Edits to a minibinder against an HPF/RaiA family protein

The target is an HPF/RaiA family ribosome-associated protein from a Planctomycetota bacterium.

Target sequence: MQENTMDIRIITRHLERTQELVDLATRRAGFAFARFDALVRGLEIRLDDTNGPRGGQGIACLARVHLANGGSMLVEASASSPEEGIARSISRLSGRVRRLATRRHEH

Starting minibinder: DEEESFFVLIRFKGKMYALPMDDEELQAKVRRLAEEMRLKKLRDLVRELRKRAKASPALQEQFRELEEALDKEIEKEQ

This is the structural model for those sequences.
Amino acid sequence: MQENTMDIRIITRHLERTQELVDLATRRAGFAFARFDALVRGLEIRLDDTNGPRGGQGIACLARVHLANGGSMLVEASASSPEEGIARSISRLSGRVRRLATRRHEH
Amino acid sequence: DEEESFFVLIRFKGKMYALPMDDEELQAKVRRLAEEMRLKKLRDLVRELRKRAKASPALQEQFRELEEALDKEIEKEQ
Repeated sequence: MQENTMDIRIITRHLERTQELVDLATRRAGFAFARFDALVRGLEIRLDDTNGPRGGQGIACLARVHLANGGSMLVEASASSPEEGIARSISRLSGRVRRLATRRHEH
Repeated sequence: DEEESFFVLIRFKGKMYALPMDDEELQAKVRRLAEEMRLKKLRDLVRELRKRAKASPALQEQFRELEEALDKEIEKEQ
């Protein structure tokens, strides 16, 4: 029986880090990567409210997943809120991880 | 100025637990104990972290639920 873990690191800059934001990130990461826990070792999320906050897309979100084989995948997203940035970046990363997992089954 | 938060997501007996950590060193220690299935040591560490953690009520409940689940598994293996 294998029990799996995933390390999460959340970094915020120029925005208020709230417990609600942290809870959202950890829950979304858990749901998105639960099926791939043998493949994913960790996730890093960086959120930055950029110097140009006027208009709707002032939040920069960078997300990197660290794979068990030592590789990583990186996505970037711009969003109008930290929550949207987290959701978009995790969704895109999970899609890439899913495609990777599918290719391994074809071998 | 940057702020950092560290967590370990642990899957144990079909449930996921999100545990806040003080730093990367503690994150790695908890992860290693869980991966090695060192249940008694993990349970003792989780219990200590629960006492020290400044966390929302929801995250405090995560510590409590994991501690209880570990207790039950340890008793079954005796």

All structures and effects on binding described here are computed, and none has been tested by experiment.

The first round makes Leu26Gln in the binder's first helix, where the leucine has no steady contact with the target. The design ranks far better and becomes the running best. Gln26 makes no steady contact either, so the interface contacts do not explain the gain.

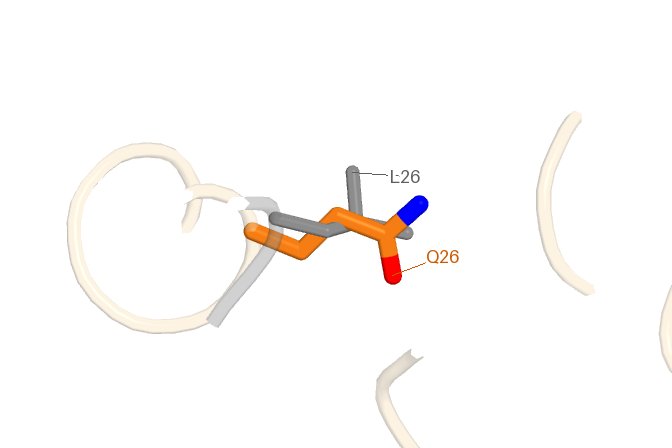
Leu26Gln, with no target residue near enough to draw; close-ups show the old side chain in gray, the new one in orange and target residues in blue. In every panel, a dashed line is a polar contact in that particular model; the text follows the consensus of the predictions, so the two can differ.

Next comes Ile10Lys in the binder's first strand, replacing a side chain that rests against target Thr5. Computed binding drops sharply, and Ile10 stays. The lysine reaches target Gln2 as well as Thr5, but binder Arg11 loses its backbone hydrogen bond with target Asn4, and binder Gln27 releases target Asp7 and Ile8. Isoleucine, branched and well suited to strands, may hold this stretch in place better than a flexible, charged side chain.

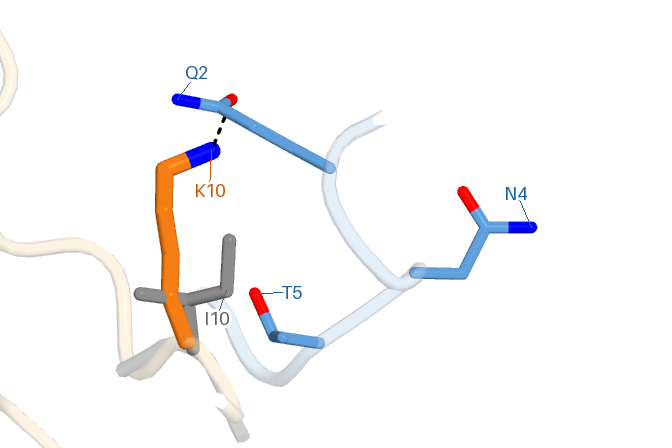
Ile10Lys with target Gln2, Asn4 and Thr5.

Glu2Asp shortens a binder loop residue that lies against target Ile11 and Arg13 and forms a salt bridge with Arg46. The predicted effect is negative, so the edit is dropped. Asp2 keeps those contacts and adds a salt bridge with Arg13, which leaves the decline without an evident cause.

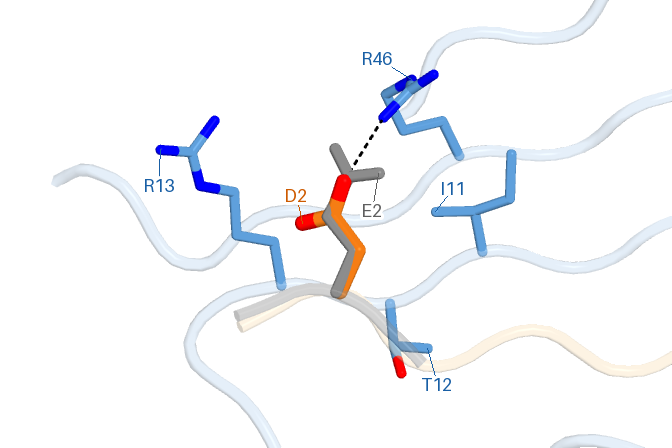
Glu2Asp with target Ile11, Thr12, Arg13 and Arg46.

The following round combines Ser5Ala + Ala34Leu. Ser5, in the binder's first strand, pairs its backbone with target Ile10 and both touches and hydrogen-bonds to Arg17; Ala34, in the first helix, only grazes target Glu3 and Thr5. The calculation favors the pair, and both edits are carried forward. Ala5 keeps the pairing and the Arg17 contact but gives up the side-chain hydrogen bond. Leu34 settles against target Glu3, Asn4 and Thr5, while binder Lys13 gains a backbone hydrogen bond and a salt bridge with Glu3. The leucine plausibly fills spare room, although neither edit can be credited separately.

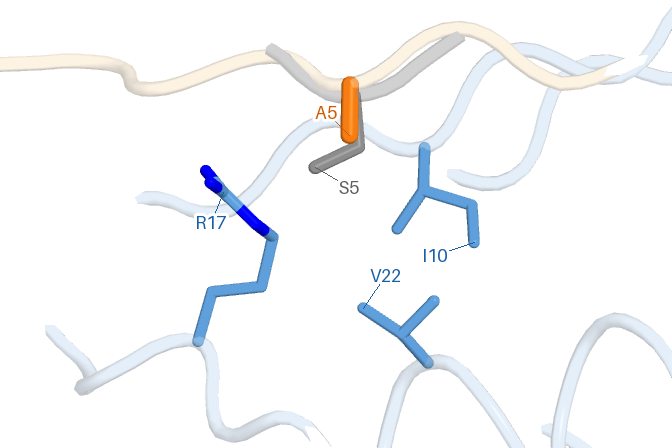
Ser5Ala with target Ile10, Arg17 and Val22.

Glu35Asp alters a helical residue that has no steady target contact in the running best. The ranking is essentially unchanged, and Glu35 remains. The aspartate also finds no lasting partner, which fits a minor role for this position, though binder Phe7 loses touch with target Ile10.

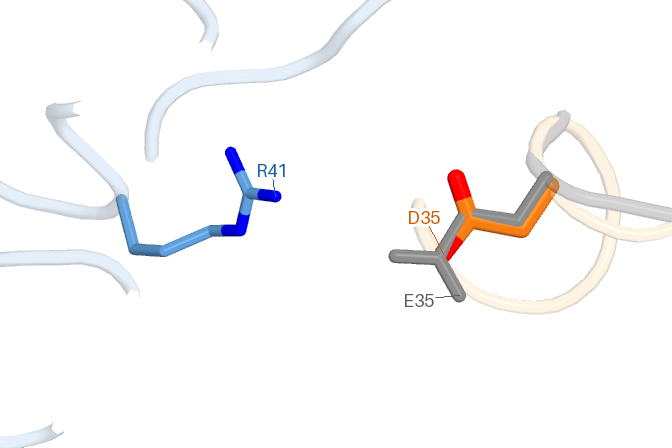
Glu35Asp with target Arg41.

Ala5Pro replaces the binder alanine that pairs with target Ile10 and sits against Arg17. This variant is strongly disfavored and is discarded. It yields no reliable model of the complex. Proline lacks an amide hydrogen and restricts the backbone, so it probably disrupts the pairing between binder and target strands.

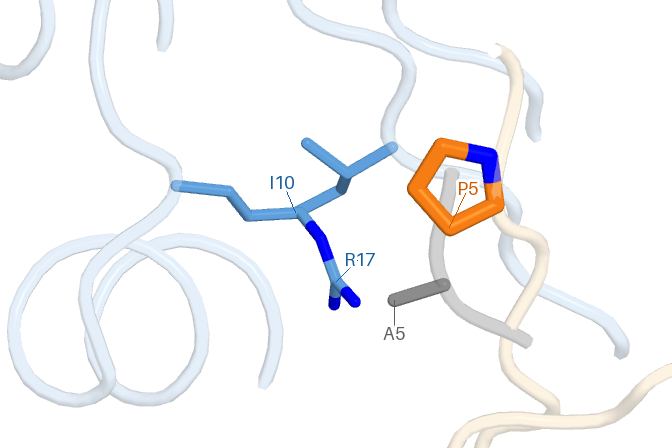
Ala5Pro with target Ile10 and Arg17.

Further along the binder strand, Phe7Glu replaces a residue whose backbone bonds to target Ile8 and whose ring contacts Ile10, Val22 and Thr26. The design ranks far worse, so Phe7 is retained. The calculation cannot place this variant with confidence. The ring covers a largely nonpolar patch between the target's strand and helix, where a carboxylate would likely lose water without finding a compensating partner.

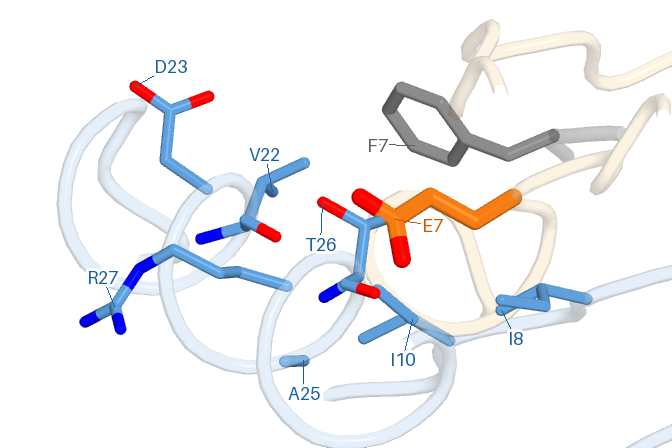
Phe7Glu, laid onto the earlier design's pose, with target Ile8, Ile10, Val22, Asp23, Ala25, Thr26 and Arg27.

Glu2Asp is then tried on the design carrying Ala5 and Leu34, where the glutamate still contacts target Ile11, Arg13 and Arg46. This time computed binding holds about level, and the running best stands. Asp2 touches Ile11 and bridges to Arg13 in place of Arg46, while binder Ser56 leaves target Gln19. One salt bridge may substitute for the other, but shortening this residue brings no predicted benefit in either background.

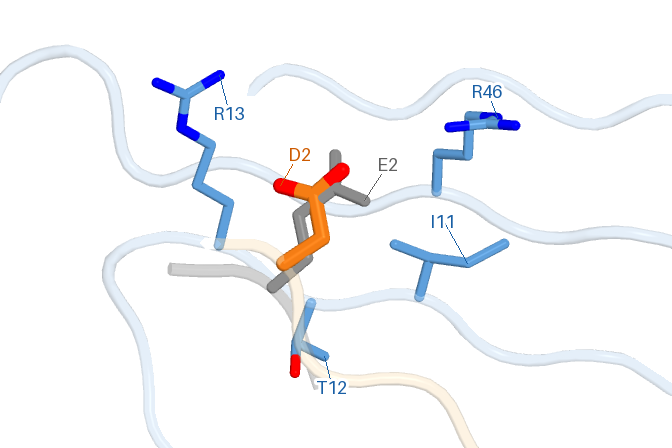
Glu2Asp in the newer background, with target Ile11, Thr12, Arg13 and Arg46.

Glu3Asp shortens the neighboring binder residue, which pairs its backbone with target Thr12 and forms a salt bridge with Arg17. The predicted effect is positive, and Asp3 joins the running best. Both interactions survive, and contacts appear elsewhere: binder Glu4 with target Arg9, Phe7 with target Ile8, and Arg11 with the backbone of target Gln2. The shorter acid may let the whole strand seat more closely.

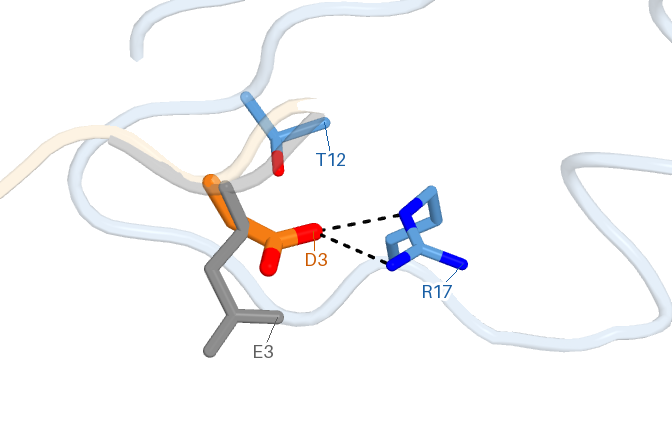
Glu3Asp with target Thr12 and Arg17.

Phe6Tyr adds a hydroxyl to the binder ring lying against target Arg9. The calculation shows no real preference, and Phe6 is kept. Tyrosine makes the same contact, suggesting that either ring suits the arginine. Elsewhere, binder Met16 gains target Gly30, while Arg11 and Phe12 lose hydrogen bonds to the start of the target chain.

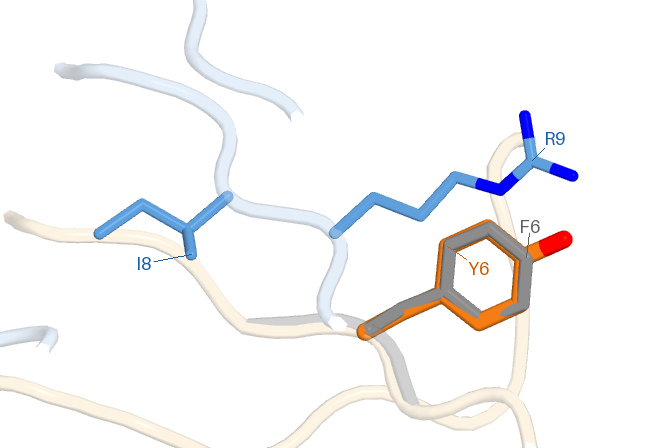
Phe6Tyr with target Ile8 and Arg9.

With Ala5Asn, a polar amide replaces the binder methyl group beside target Arg17, at the position paired with Ile10. Computed binding falls steeply, and the alanine stays. Asn5 preserves the pairing and even hydrogen-bonds to Arg17, but binder Phe7 loses target Ile8, and Arg11 and Phe12 lose their hydrogen bonds to target Gln2 and Glu3. Asparagine's greater bulk and weak preference for strands may outweigh the added bond.

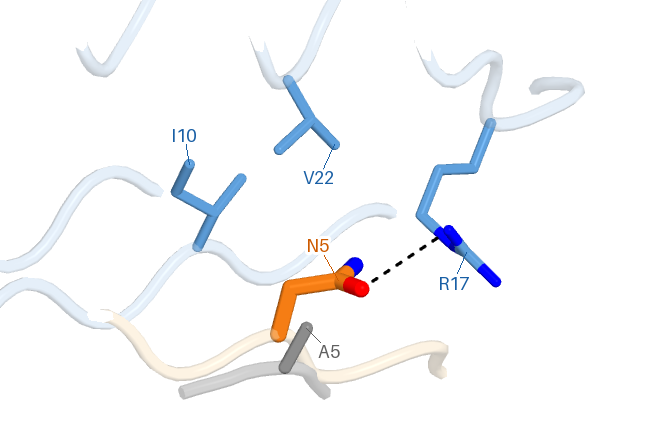
Ala5Asn with target Ile10, Arg17 and Val22.

Val8Asp changes a binder strand residue in contact with target Thr5. The predicted effect is strongly negative, and the edit is set aside. No dependable bound arrangement emerges. Aspartate is a poor strand former, and its charge, near target Asp7, could further unsettle the middle of the pairing.

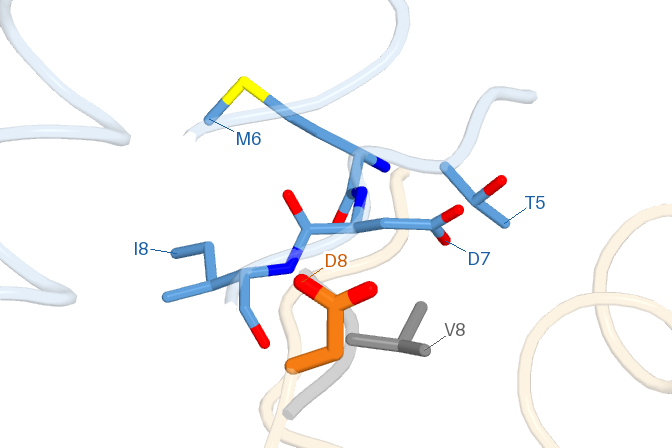
Val8Asp, laid onto the earlier design's pose, with target Thr5, Met6, Asp7 and Ile8.

Leu9Met + Ala58Glu edits two separate parts of the binder. Leu9 pairs its backbone with target Met6 and nestles among Met6, Ile8, Thr26 and Ala29, whereas Ala58, in the third helix, has no steady contact. The combination ranks worse, and neither edit is kept. Met9 no longer touches Thr26 or Ala29, binder Phe7 loses target Ile8 and Ile10, and Glu58 lies near the like charge of target Asp23. Looser packing, repulsion or both could be responsible.

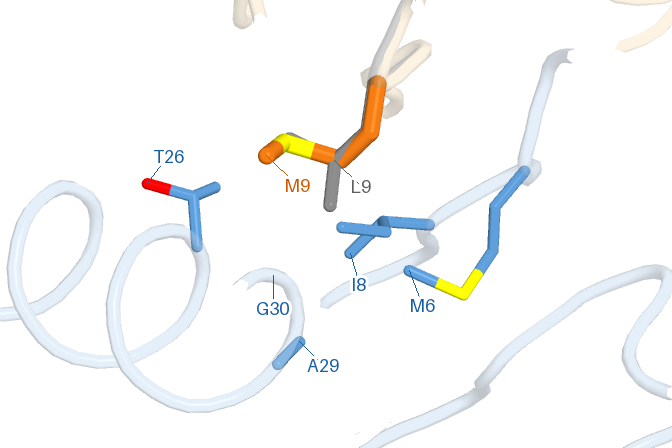
Leu9Met with target Met6, Ile8, Thr26, Ala29 and Gly30.

Val30Ile enlarges a residue of the binder's first helix that just brushes target Thr5. It is disfavored by the calculation, leaving Val30 in place. Isoleucine makes no closer contact, and binder Arg11 loses both its salt bridge with target Asp37 and its hydrogen bond to Gln2. The extra bulk may shift the adjacent binder strand.

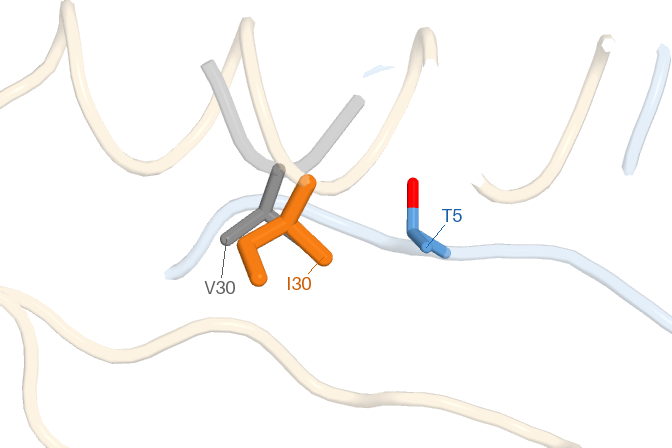
Val30Ile with target Thr5.

In the binder's third helix, Leu59His replaces a side chain resting on target Gln19. The design ranks about the same, so the leucine continues. His59 hydrogen-bonds to Gln19, suggesting that this peripheral site accepts either a polar or a nonpolar partner.

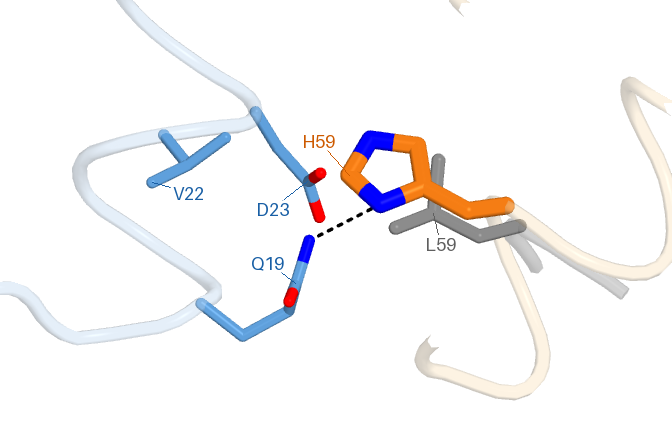
Leu59His with target Gln19, Val22 and Asp23.

Glu2Asn + Glu4Ala removes two binder charges. Glu2 contacts target Ile11 and Arg13 and bridges to Arg46, while Glu4 lies along target Arg9 and forms a salt bridge with it. Computed binding goes down, and both glutamates are retained. Asn2 scarcely reaches Ile11, and Ala4 makes only a backbone hydrogen bond to target Arg17. Weaker attraction to this arginine-rich surface is a likely cause, though the share of each edit is unknown.

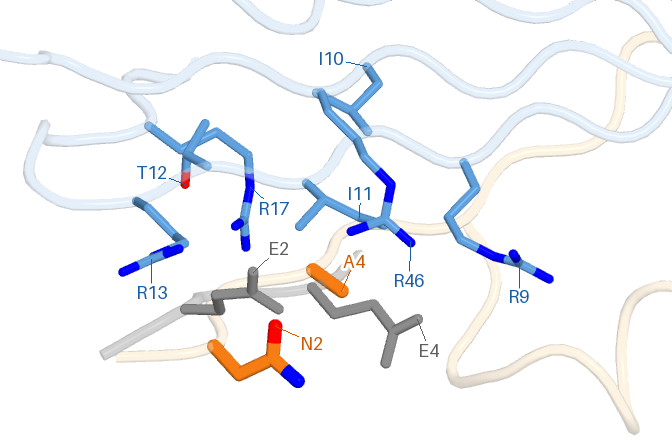
Glu2Asn + Glu4Ala with target Arg9, Ile10, Ile11, Thr12, Arg13, Arg17 and Arg46.

Glu4Asn, on its own, neutralizes the binder residue that touches and bridges to target Arg9. The predicted effect is negligible, and the edit is not adopted. Asn4 hydrogen-bonds to Arg9, while binder Glu24 and Asp1 form salt bridges with target Arg9 and Arg13, respectively. These may compensate for the missing charge.

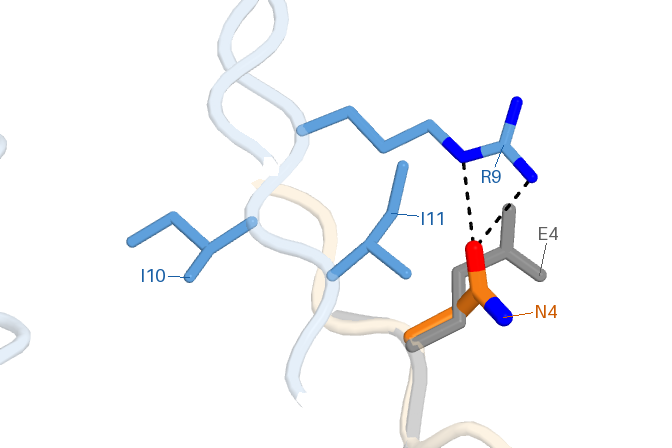
Glu4Asn with target Arg9, Ile10 and Ile11.

The best design overall carries Glu3Asp + Ser5Ala + Leu26Gln + Ala34Leu. It ranks far better than the start, and its interface is predicted with confidence.

Final minibinder: DEDEAFFVLIRFKGKMYALPMDDEEQQAKVRRLLEEMRLKKLRDLVRELRKRAKASPALQEQFRELEEALDKEIEKEQ

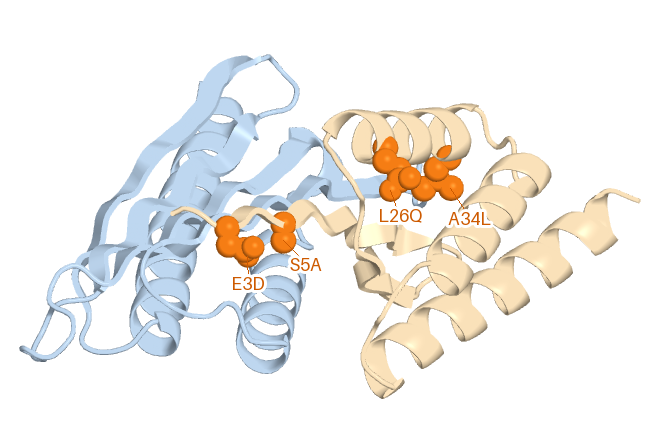
The final complex, with the target in pale blue, the binder in pale orange and side chains that differ from the start as orange spheres.

The predictions favor a binder strand that pairs through positions 3, 5, 7, 9 and 11 with target Thr12, Ile10, Ile8, Met6 and Asn4. Phe7 and Leu9 supply nonpolar bulk between the target's strand and helix, Val8 and Ile10 provide branched side chains against target Thr5, and either phenylalanine or tyrosine serves at position 6. Position 5 does best when small, with alanine favored alongside Leu34. Acids suit the target's arginines, particularly Glu2 near Arg46 and Asp3 near Arg17, although position 4 tolerates asparagine. At the other end, binder Arg11 meets target Asp37. Gln26 is preferred to leucine despite making no steady contact.

The calculations disfavor proline or asparagine at position 5, the charged replacements tried at 7, 8 and 10, extra bulk at 30, the joint loss of the acids at 2 and 4, and Met9 together with Glu58. An added hydrogen bond or salt bridge does not by itself ensure better predicted binding, and the favored designs keep the paired strand and its nonpolar packing intact.